Target, General stress protein 14 from Flavobacteriales: MKKTLVVFAHPYLEHSTSNVELINFYVRHQHFTLRDLYEEYPDFHIAAFRERKRLQQYDRFIFQFPIIWFGIPPLLKLWIDEVFDRNWIKEGENNPLENKEVYIVVTTGGKERSFSKEGTYKYTIDELISSLVVSLNVFNANIKDITVVYEANKLSKKEIILQKKKFVETLNQ

Starting design, a 69-residue minibinder: GRPFNPAINRIIVKRVLRRAYPPGSPAWESLLAEGLRLRSVAQLRRFFEENFRGEIAEIARRYVRLFFD

The target site combines a hydrophobic patch (Leu13, Val20, Ile23, Val27) with acidic residues (Glu14, Asp36, Glu39, Glu40). The binder meets it mainly through helices 1 and 4 and its N-terminal loop. Nothing here is measured: every structure and effect on binding is predicted. Each trial mutates the baseline, the best design so far.

## Trial 1

What does A7K + I59L do?

Prediction: The pair is predicted to boost binding and becomes the baseline. Binder Leu59 rests against target Glu14 as isoleucine does, while Lys7 only grazes target Val27, which alanine packs against. These contacts do not explain the gain.

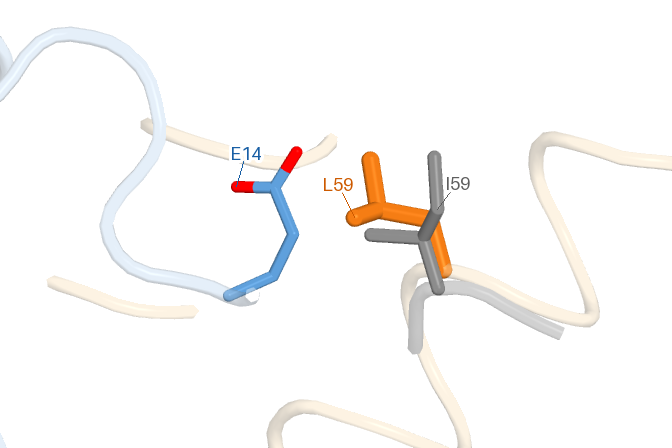
I59L beside target Glu14, with the old side chain gray, the new one orange and the target blue. Throughout, dashed lines are the polar contacts of just the one model drawn; only those that persist from model to model count as bonds in the text.

## Trial 2

How does P3Q + A42R fare?

Prediction: Binding is predicted to stay about level, so the baseline stands. Binder Gln3 keeps proline's backbone hydrogen bond to target Arg28 but loses its packing there. Position 42, in helix 3, makes no steady target contact either way.

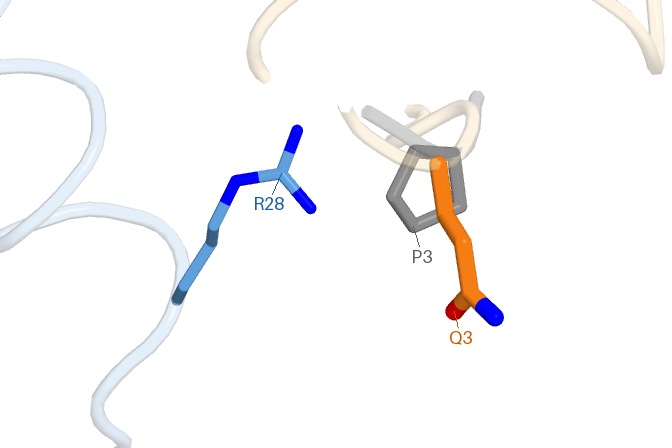
P3Q beside target Arg28.

## Trial 3

What follows from R15Q + W28N?

Prediction: This is predicted to diminish binding greatly. In helix 1, binder Arg15 forms a salt bridge with target Asp36, hydrogen-bonds to the His10 backbone and packs against Leu13. Shorter, neutral glutamine barely reaches this patch, a plausible cause, although W28N also removes a light touch on target Pro42.

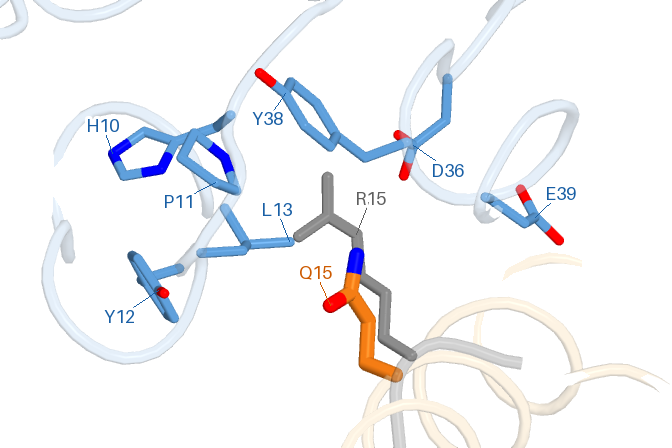
R15Q with target His10, Leu13 and Asp36.

## Trial 4

What happens with I8Q + K14N + R15Y + P23I?

Prediction: The set is predicted to diminish binding sharply. It replaces binder residues that contact target Val27, Glu39, Asp36 and Pro42, respectively. The modelled complex is too uncertain to show new contacts or single out a mutation.

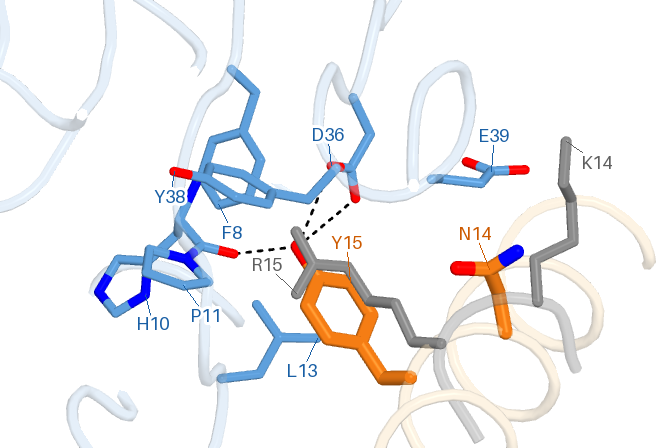
R15Y + K14N with target Leu13, Asp36 and Glu39.

## Trial 5

What is the effect of L66N + F68E?

Prediction: Binding is predicted to diminish greatly. In helix 4, binder Leu66 lies against target Glu14 and Val20. Asparagine keeps the Val20 contact and hydrogen-bonds to the Glu14 backbone, but a polar amide may suit that greasy neighbour poorly. Binder Glu68 loses a faint contact with target Arg28 and may share the blame.

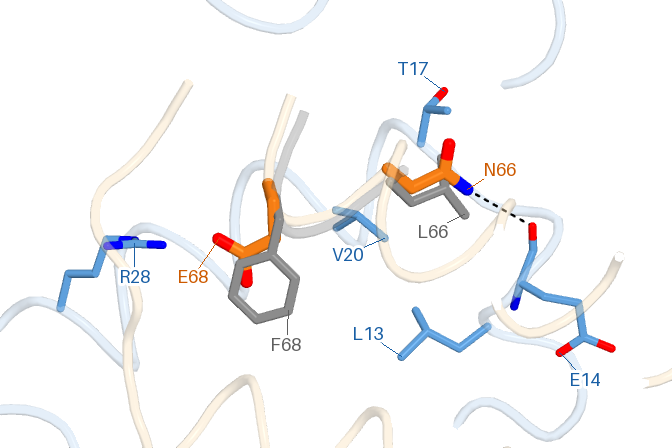
L66N + F68E with target Glu14, Val20 and Arg28.

## Trial 6

How does K14H + R15H + I56A + F68Y compare?

Prediction: It is predicted to boost binding, and all four mutations carry forward. Binder His14 retains packing and a hydrogen bond to the backbone of target Glu39; His15 packs against target Leu13 and hydrogen-bonds to Asp36. Both lose salt bridges, suggesting that compact polar rings can serve here instead. Binder Ala56 and Tyr68 make no steady target contact, and no mutation's share is isolated.

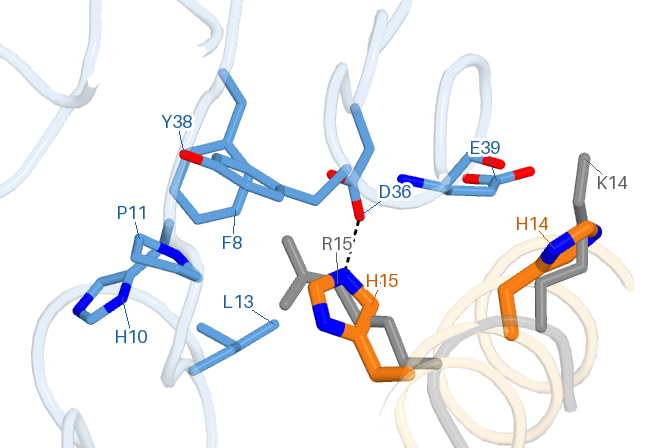
R15H + K14H with target Leu13, Asp36 and Glu39.

## Trial 7

What comes of K7E + I11M + H14R?

Prediction: The trio is predicted to diminish binding severely. In this baseline, binder Lys7 reaches target Leu34 and forms a salt bridge with Glu39. Glutamate loses both and may be repelled by the acidic surface. Any benefit from binder Met11's closer hydrophobic packing, or Arg14's salt bridge to target Glu40, is outweighed.

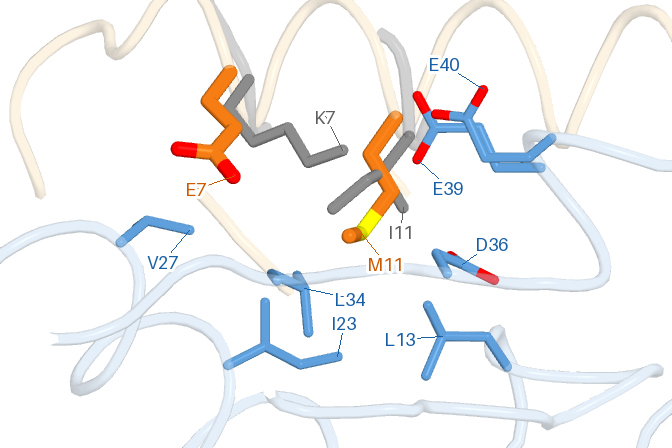
I11M + K7E with target Leu13, Ile23, Leu34 and Glu39.

## Trial 8

What does P3Q + N5S do?

Prediction: These loop mutations are predicted to boost binding and join the baseline. Binder Gln3 keeps the backbone hydrogen bond to target Arg28, and Ser5, like asparagine, only brushes the target. Binder Arg2 now packs against Arg28 despite their like charges. The level result with P3Q in trial 2 hints at a role for Ser5, but the backgrounds differ.

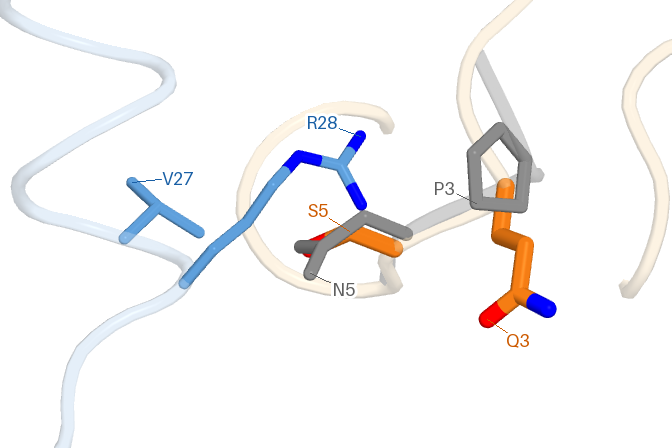
P3Q + N5S with target Val27 and Arg28.

## Trial 9

How does R2H + R18Y + F67H fare?

Prediction: It is predicted to diminish binding greatly, and the binder cannot be placed reliably. In the baseline, Arg2 pairs with target Glu21, Arg18 hydrogen-bonds to the backbone of target Pro11, and Phe67 covers target Leu13, Val20 and Ile23. Losing either charge or that hydrophobic cover could be responsible.

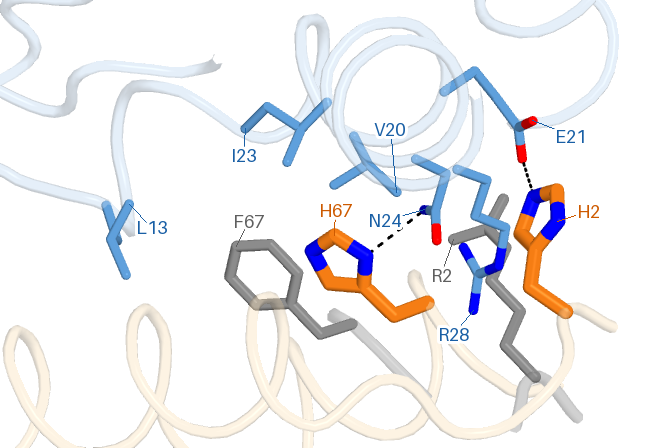
R2H + F67H with target Leu13, Val20, Glu21 and Ile23.

## Trial 10

What happens with K7L + I11L + H15Y + R62E?

Prediction: Binding is predicted to diminish steeply, with no dependable arrangement to inspect. Leucine cannot form binder Lys7's salt bridges, Glu62 would bring an acid beside target Glu14, and Tyr15 may be too bulky near target Asp36. None of these explanations is tested alone.

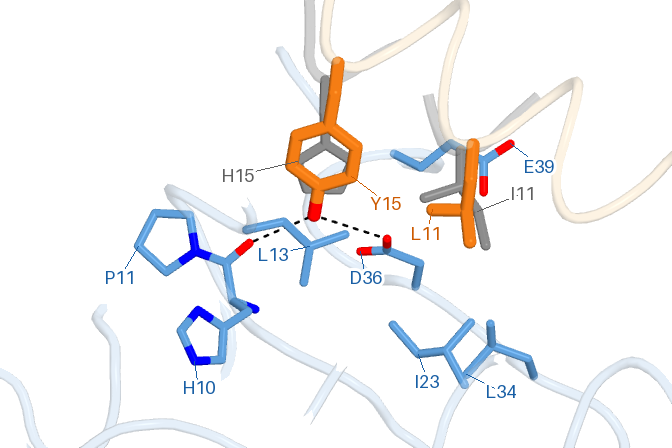
H15Y + I11L with target Leu13, Leu34 and Asp36.

## Trial 11

What follows from S5A + K7R + R10D?

Prediction: Little change in binding is expected, and the baseline stays. Binder Arg7 preserves lysine's bonds to target Glu39 and the Leu34 backbone, while Ala5 remains peripheral. Asp10 loses arginine's salt bridge to target Glu39, perhaps offset by a new hydrogen bond from binder His14.

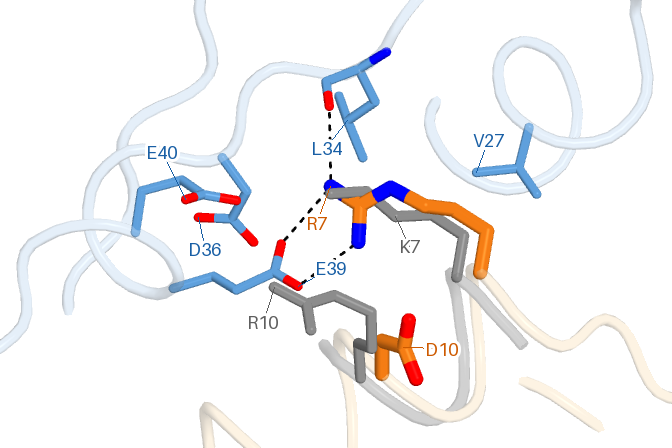
K7R + R10D with target Leu34, Glu39 and Glu40.

## Trial 12

What is the effect of W28Y + F48L?

Prediction: Predicted binding is essentially unchanged, and the pair is not kept. In helix 2, binder Tyr28 only skims target Pro42, where the larger tryptophan packs. Position 48 has no steady target contact before or after.

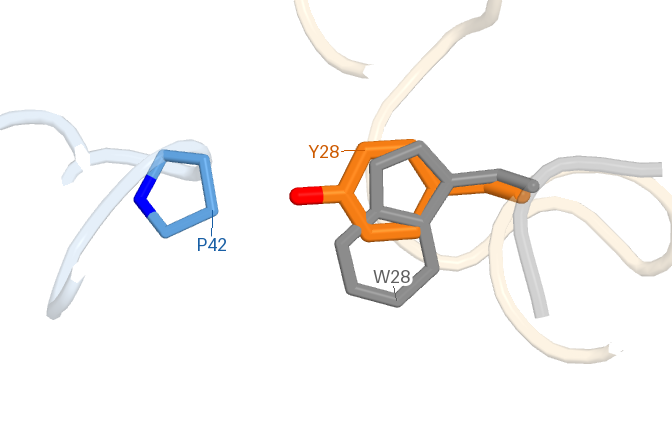
W28Y beside target Pro42.

## Trial 13

How does K7V + I11K + Y63N compare?

Prediction: The combination is predicted to diminish binding heavily. Binder Val7 loses the salt bridges to target Glu39 and Glu40. Small Asn63 gives up tyrosine's packing and hydrogen bonds at target Leu13 and Glu14. These losses probably matter, since the design falls even though binder Lys11 gains salt bridges to target Asp36 and Glu39.

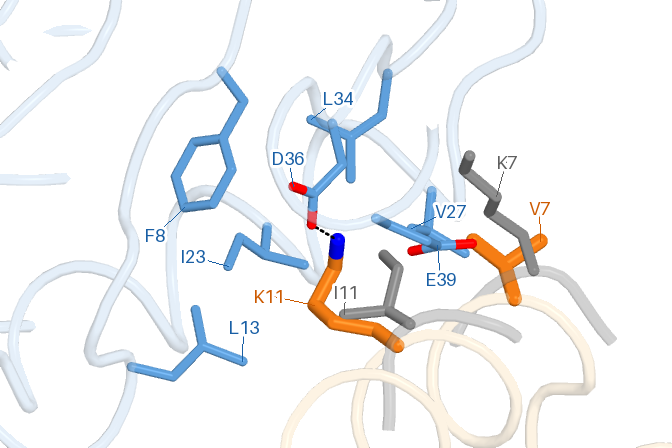
I11K + K7V with target Val27, Asp36 and Glu39.

## Trial 14

What comes of I8P + L59Y?

Prediction: This pair is predicted to diminish binding greatly. Binder Pro8 still meets target Val27 and Tyr59 still meets target Glu14, but Arg19 loses its packing against target Tyr12 and Arg62 its hydrogen bond to the Glu14 backbone. Proline may distort helix 1, or tyrosine may crowd its neighbours.

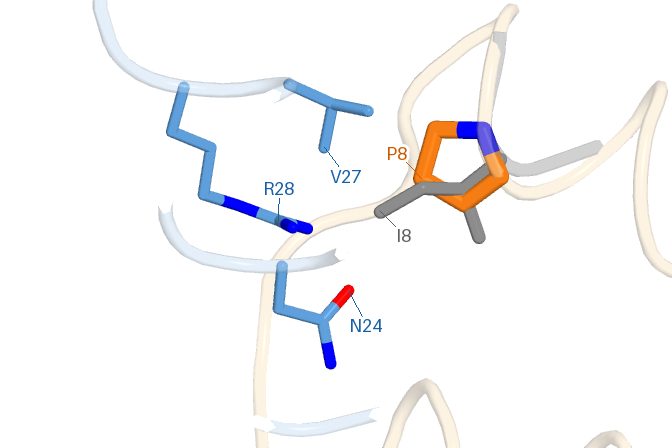
I8P with target Asn24, Val27 and Arg28.

## Trial 15

What does G1M + W28Y + L38A do?

Prediction: It is predicted to boost binding and becomes the baseline. Binder loop positions 1 and 38 make no steady target contact, and Tyr28 again loosens contact with target Pro42. Binder Ile11 gains packing against target Glu39, but the contacts give no clear cause.

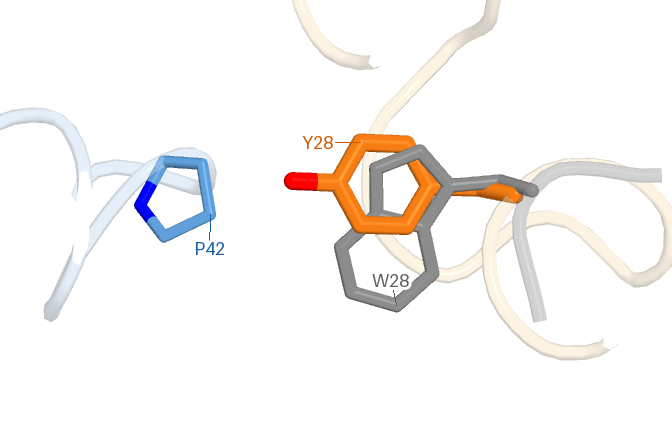
W28Y near target Pro42.

## The resulting design

The best design overall: MRQFSPKINRIIVHHVLRRAYPPGSPAYESLLAEGLRARSVAQLRRFFEENFRGEAAELARRYVRLFYD

It carries G1M + P3Q + N5S + A7K + K14H + R15H + W28Y + L38A + I56A + I59L + F68Y. Together these are predicted to boost binding greatly over the start, with a confidently modelled interface.

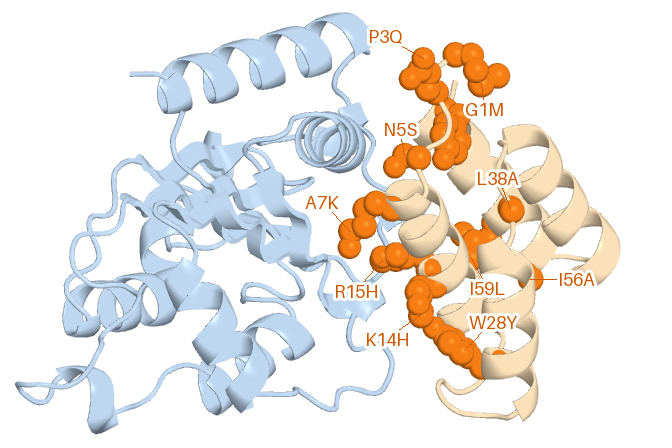
The final complex, target pale blue and binder pale orange, with side chains that differ from the start as orange spheres.

## What the target wants

On binder helix 1, the predictions favor lysine or arginine at 7, facing target Glu39, and histidines at 14 and 15, against target Glu39 and Asp36. Binder Ile8 and Ile11 supply packing, while Arg18 and Arg19 add polar contacts. In the preceding loop, Arg2 pairs with target Glu21.

On helix 4, they favor Tyr63 for packing and hydrogen bonds at target Leu13 and Glu14, supported by binder Leu59 and Arg62, with nonpolar Leu66 and Phe67 over the hydrophobic patch.

They disfavor designs with acidic or aliphatic replacements for binder Lys7, glutamine or tyrosine at 15, proline at 8, glutamate at 62, or more polar replacements at 63, 66 and 67. Each of these appears alongside other mutations, so its individual cost is an inference.